The target is the regulatory protein ArsR from Lunatibacter salilacus.

Target sequence: MRLTRFNLSIGTQLMKALGDEARLRVLNLLINRGPMTISDLEHILDFTQTKTSRHVTYLKNSGMLTFQKLDQWVIYMIKDEVYEVINRFIDFVEKDATLKNDLEVYETLHTNRELAKNKISAHRWQQLRNI

Starting binder sequence: GRVVFSIDVRSKGRRVRLRVEMRVKGELARIEIDASEEDAKSIERKARHVGWQYGKNPPLVEAHKEPDGVRIVVKVFAEHAESFLEKLQRL

Computed backbone of the complex, before any changes:
Amino acid sequence: MRLTRFNLSIGTQLMKALGDEARLRVLNLLINRGPMTISDLEHILDFTQTKTSRHVTYLKNSGMLTFQKLDQWVIYMIKDEVYEVINRFIDFVEKDATLKNDLEVYETLHTNRELAKNKISAHRWQQLRNI
Amino acid sequence: GRVVFSIDVRSKGRRVRLRVEMRVKGELARIEIDASEEDAKSIERKARHVGWQYGKNPPLVEAHKEPDGVRIVVKVFAEHAESFLEKLQRL
């Protein structure tokens, strides 16, 4: 689903998508650290592949995420059209200990070069231009 | 060299005018954005969100406290600096 403007129906769908702790943890990582693969999200959040895929797919189908394929990778990112809504909502909960810990786990794995995104070159990232 | 100018960026539902200093060194442009403490987190997050396409991944974004605000430093590829700033203002 592609969002071009908000009405009651679309707004309600977005609020339902935001009403889940697992999905807020996914969105917090994406808005603060940029695009990621499902495998990176599952490793950072300590989710199963099935749980991660279900929530990422829910966010995609509700119009909050899009994706692009780079070589073997499927990279998910927040759509520009919903950036402001997600940013505002995350501000309400930004001091949450779980959300802060998720960002710290990201930093540890990224610094140790254990994330799939560590393997993708800057040139390849720049090909993600139509979001 | 060093260029100083202003941009308008949306923060918390309103447009704010921010002072920007840009300097090219090698393949990178160092972009310094002066923000109030109130707007700093919003601007930093937006710069990181926009910057992933125009610089290294993850984008090099740092926030430094100053006596009268926060200086947000962003490093993007010099050839993409204008596009980064344009999208930052548009988003």

All structures here are computed, as is every verdict on whether a change strengthens, weakens or maintains binding; none is measured.

## Step 1: L91Q

L91Q is predicted to be neutral relative to the starting design, which remains the reference. The binder's terminal leucine packs against target D80 and Y83, whereas glutamine lies against target M1. Binder L28 also gains contact with target L128. The leucine's packing therefore appears replaceable.

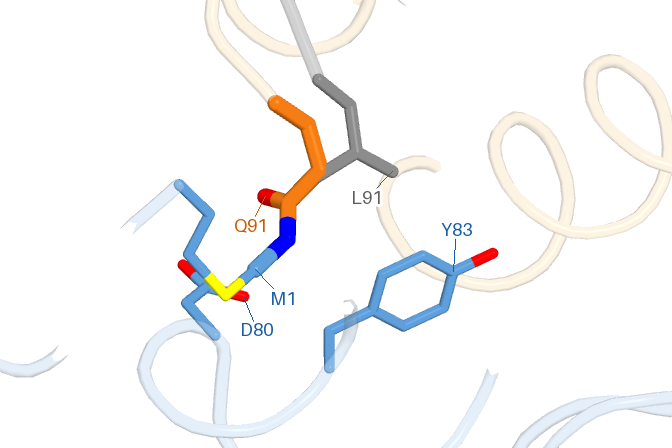
L91Q beside target M1, D80 and Y83, with the old side chain in gray, the new one in orange and target residues in blue. Here and below, any dashes link polar atoms that lie close in one sampled model; only those that persist from model to model count as bonds in the text.

## Step 2: H49S

H49S is predicted to be deleterious and is discarded. In the binder's first helix, H49 packs against target I78 and Y83 and hydrogen-bonds to D80. The serine variant cannot be placed reliably on the target. Serine is probably too short to reproduce the ring's combination of packing and polar contact.

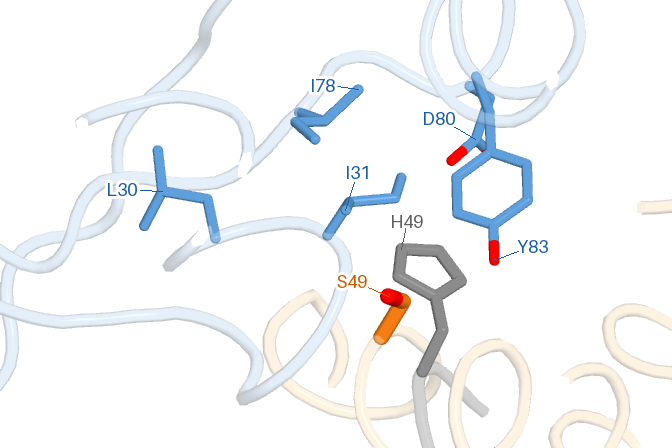
H49S with target L30, I31, I78, D80 and Y83.

## Step 3: W52M

The prediction for W52M is deleterious, so the reference stands. Tryptophan, also in the first helix, rests on target P35 and W125; methionine retains only P35. The binder shifts, and its R10 meets target E84. The cost could arise from lost packing in this particular arrangement or from the movement itself.

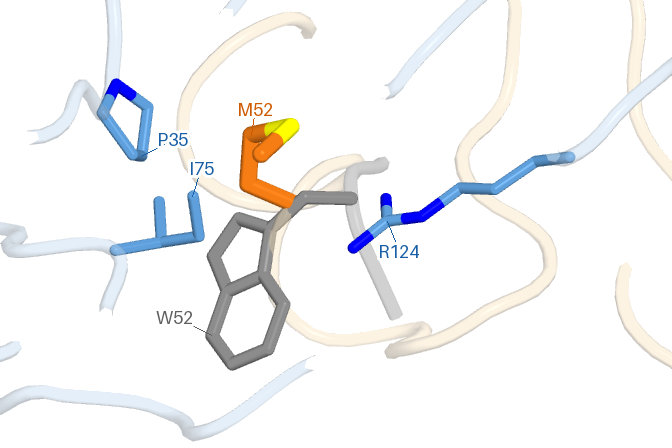
W52M with target P35, I75 and R124, the old binder superposed on the new pose.

## Step 4: K12E + R45K

Together, K12E + R45K are predicted to be neutral and are not retained. Binder loop residue K12 makes a backbone hydrogen bond to target R88, while glutamate only grazes E84. In the first helix, R45 packs on target I31, hydrogen-bonds to N32 and N87, and forms salt bridges with D91 and E94. Lysine preserves just the hydrogen bonds.

The pose shifts, adding contacts from binder L28, H49 and Q53 to target L128, I78 and Q68, respectively. These may offset the losses.

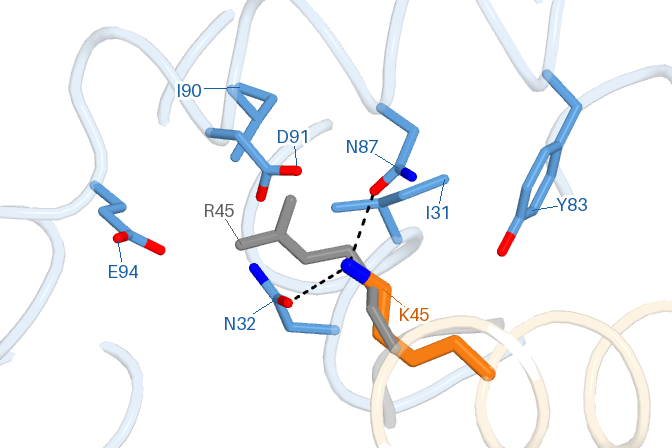
R45K with target I31, N32, Y83, N87, I90, D91 and E94.

## Step 5: R45L + W52N

R45L + W52N is predicted to be deleterious and is dropped. No dependable pose emerges for the variant. Leucine cannot supply the hydrogen bonds or charge of binder R45, and asparagine lacks the broad ring that binder W52 lays against target P35 and W125. Either substitution could be responsible.

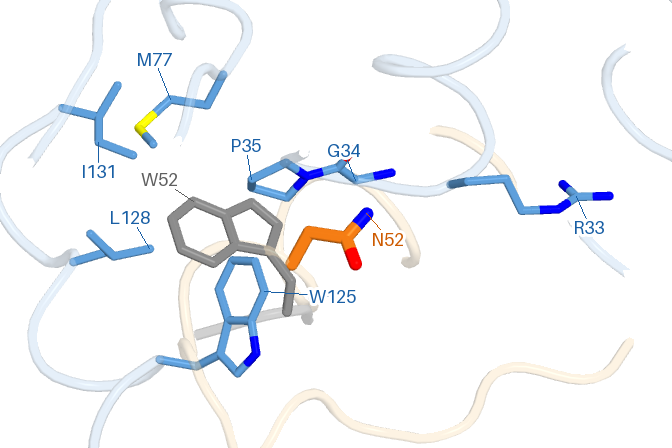
W52N with target R33, G34, P35, M77, W125, L128 and I131, the variant superposed on the earlier design's pose.

## Step 6: Q53M + V76T

Q53M + V76T is predicted to be beneficial and becomes the reference. In the first helix, Q53 packs on target L128, but methionine has no persistent partner. In the binder's fifth strand, V76 makes no stable target contact, and threonine merely brushes L128.

The binder repositions, however, so that its W52, K56 and P58 pack against target I75, I120 and S121, respectively. The benefit may thus be indirect, and neither substitution can be credited alone.

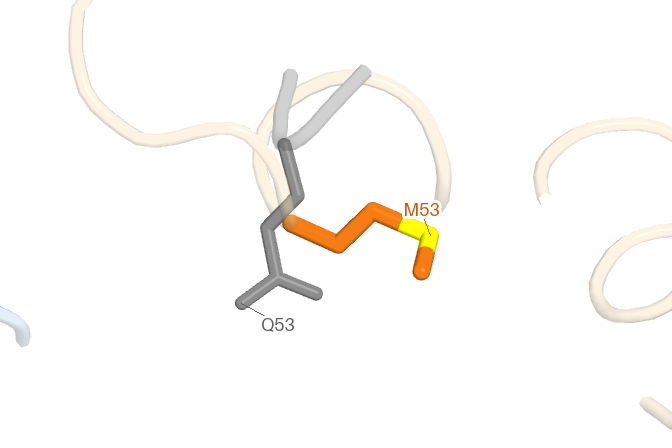
Q53M, with the old binder superposed on the new pose and no target residue near enough to draw.

## Step 7: K12N

A neutral effect is predicted for K12N, which is not adopted. Binder K12 now only skims target E84, and asparagine is similarly marginal beside R88 and D91. Binder K41 gains a salt bridge to target D91, and binder K56 packs on target D71, without an evident net advantage.

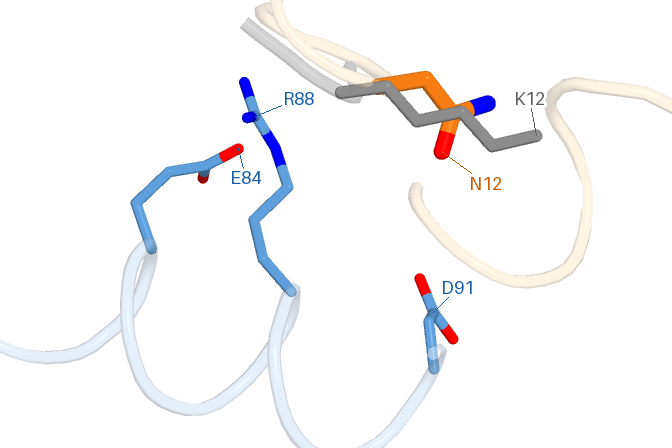
K12N near target E84, R88 and D91.

## Step 8: P58S

P58S is predicted to be beneficial and joins Q53M + V76T in the reference. The loop proline packs on target S121; with serine, a backbone hydrogen bond to target R124 appears instead. Binder R30 also gains packing on target I131, and binder W52 a backbone hydrogen bond to target Q68. Removing proline frees an amide and relaxes the backbone, which may let the loop settle more favorably.

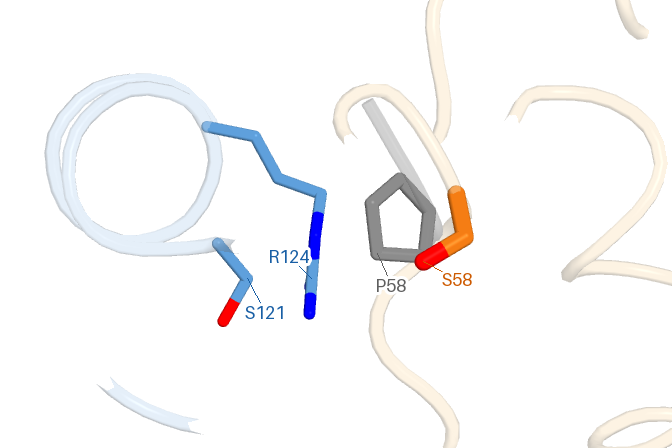
P58S with target S121 and R124.

## Step 9: L60V + L91F

The reference is unchanged by L60V + L91F, a pair predicted to be neutral. In the binder's fourth strand, L60 packs against target W125, L128 and R129; the shorter valine no longer reaches R129. Phenylalanine at binder position 91 keeps leucine's contacts with target D80 and Y83, while the salt bridge from binder K87 to target D80 disappears. Both positions seem to accommodate some variation in hydrophobic size.

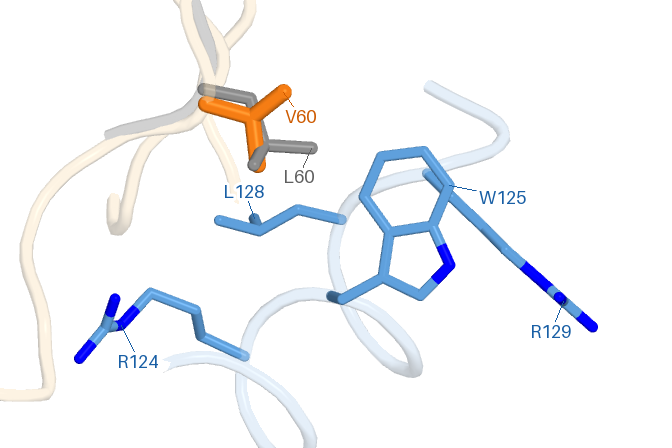
L60V with target R124, W125, L128 and R129.

## Step 10: R23E + A78R

R23E + A78R is predicted to be neutral and is set aside. Neither binder position, in the second strand and second helix respectively, engages the target consistently before or after substitution, which probably explains why the charge changes are tolerated. Binder L28 gains packing on target L128, and binder K56 loses it on target I120.

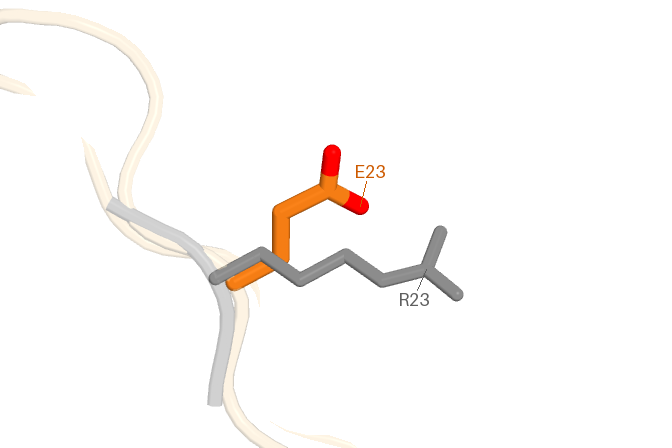
R23E, with no target residue close enough to show.

## Step 11: R30K + R45I

For R30K + R45I the prediction is strongly deleterious, and the pair is rejected. In the third strand, lysine keeps the packing of R30 on target I131 but loses its hydrogen bond to that residue's backbone. Isoleucine at binder position 45 gives up the hydrogen bonds to target N32 and N87 and the salt bridge to D91, making only glancing contact with I31, N32 and Y83.

As the pose shifts, binder K41 loses its salt bridge to target E94, K46 its backbone hydrogen bond to target Y83, and R48 its packing on target R33. With steps 4 and 5, this suggests that position 45 needs a long, basic hydrogen-bond donor, although it is never varied alone.

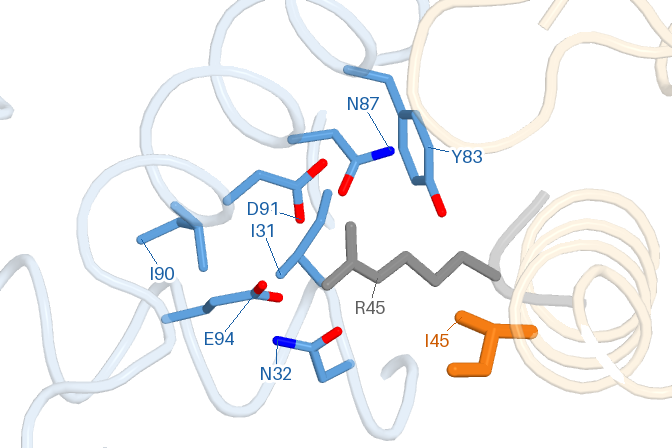
R45I with target I31, N32, Y83, N87, I90, D91 and E94.

## Step 12: R10Y + W52F

R10Y + W52F is predicted to be markedly deleterious and is not kept. In the first strand, R10 lightly touches target E84, whereas tyrosine packs on M1. Phenylalanine retains the packing of binder W52 on target P35, L70 and I75 and adds M77, but loses K117, I120 and the backbone hydrogen bond to Q68. Binder K56 and F77 also release target I120 and L128, respectively. Reduced contact with the target's C-terminal helical region may contribute, but the effects of the substitutions cannot be separated.

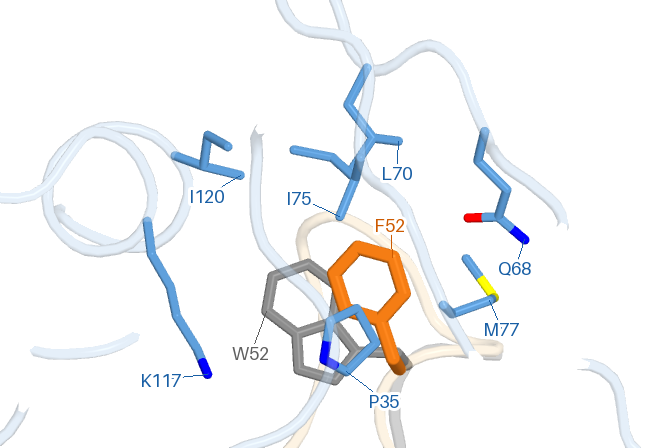
W52F with target P35, Q68, L70, I75, M77, K117 and I120.

## Step 13: K12R

K12R, predicted to be neutral, leaves the reference in place. Lysine sits at the fringe of target E84 and R88, and arginine finds no lasting contact. As with glutamate and asparagine, the result suggests that this loop side chain contributes little.

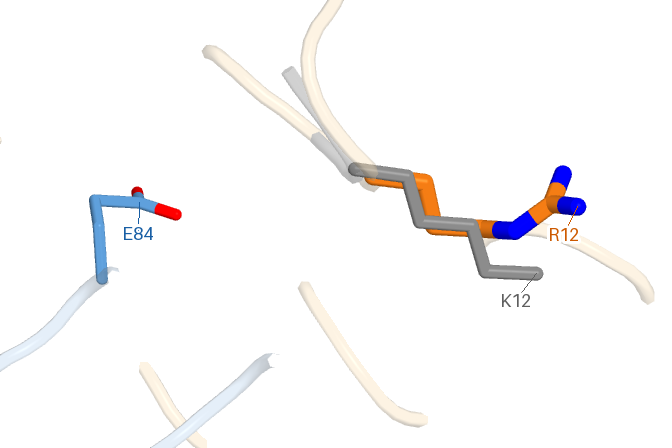
K12R near target E84.

## Step 14: L28Y + R48Q

A large deleterious effect is predicted for L28Y + R48Q, so neither is carried forward. In the third strand, tyrosine extends the packing of L28 from target I131 to Q127 and L128 as well. In the first helix, R48 packs against target R33, while glutamine scarcely reaches R33 and G34. Lost packing or a poorly accommodated tyrosine could contribute, but the contacts do not explain so large a penalty.

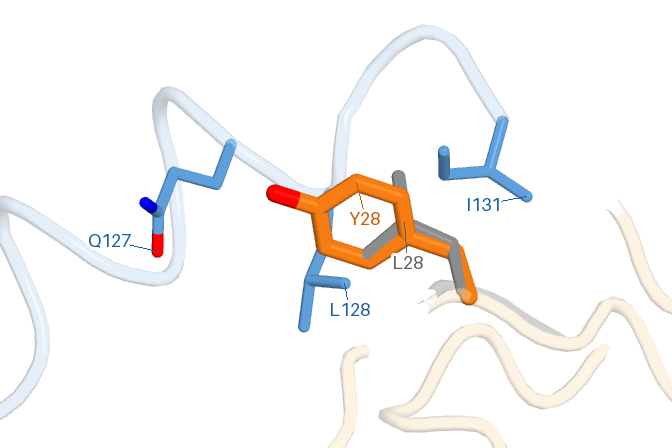
L28Y with target Q127, L128 and I131.

## Step 15: W52G + F77M

W52G + F77M is predicted to be beneficial and is added to the reference. Glycine abandons tryptophan's packing on target P35, L70, I75, K117 and I120 and its backbone hydrogen bond to Q68, leaving faint contact with P35 and Q68. In the fifth strand, methionine keeps the packing of F77 on target R124 but not on Q127 or L128.

Binder L28 now packs on target Q127 and L128, and binder R45 regains its salt bridge to target E94. Binder S58, K75 and K87 lose polar contacts with target R124, R129 and D80, respectively. Less bulk might let neighboring residues seat better, but the contacts give no clear explanation. Since methionine, asparagine and phenylalanine at position 52 all occur in variants predicted to be deleterious, smaller is not simply better, and the gain may depend on F77M or the background.

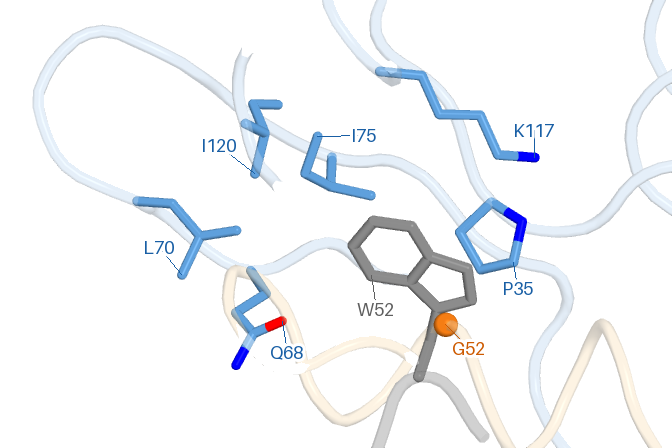
W52G with target P35, Q68, L70, I75, K117 and I120.

## Step 16: A29K + S42F

A29K + S42F is predicted to be neutral and is not incorporated. In the third strand, alanine and lysine alike only brush target I131. In the first helix, S42 grazes target Y83 and N87, while phenylalanine packs on D91, an acidic partner poorly matched to a nonpolar ring. Binder K25 gains packing on target I131, binder M53 gains a backbone hydrogen bond to target Q68, and binder R10 is no longer close to the like-charged target R2. These changes bring no discernible predicted gain.

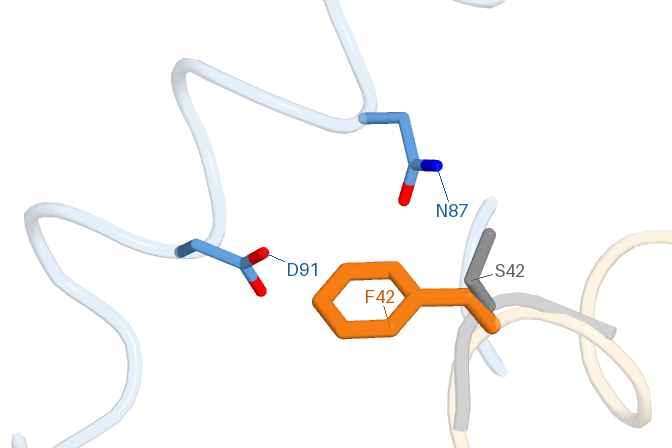
S42F with target N87 and D91.

## Final design and target preferences

The best design is the reference from step 15, carrying W52G + Q53M + P58S + V76T + F77M. It has a confidently modelled interface and is predicted to be a large improvement on the start.

Final binder sequence: GRVVFSIDVRSKGRRVRLRVEMRVKGELARIEIDASEEDAKSIERKARHVGGMYGKNSPLVEAHKEPDGVRIVVKTMAEHAESFLEKLQRL

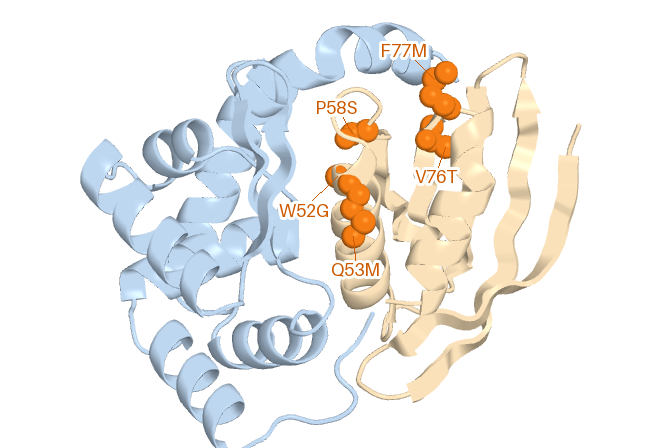
The final complex, with the target in pale blue, the binder in pale orange and side chains that differ from the start as orange spheres.

The predictions favor a first binder helix with long, basic side chains at 41 and 45 facing target D91 and E94, with position 45 also hydrogen-bonding to target N32 and N87. Binder H49 supplies a polar ring for target I78, D80 and Y83, flanked by binder K46 on target Y83 and binder R48 on target R33.

Toward the target's C-terminus, the models favor hydrophobic side chains at binder 28, 60 and 77, against the surface formed by target R124, W125, Q127, L128, R129 and I131. Binder R30 and K75 donate hydrogen bonds to the backbone of target I131. In the binder loop, serine is preferred to proline at 58, while K56 pairs with target D71 and N57 hydrogen-bonds to target R124. Glycine at 52 is supported only alongside M77 in this background, and binder positions 12, 23, 78 and 91 appear permissive.

The predictions argue against serine at 49, methionine at 52 and, from paired substitutions only, aliphatic residues at 45. R10Y + W52F and L28Y + R48Q are also disfavored, the latter showing that broader packing at one position does not ensure stronger predicted binding.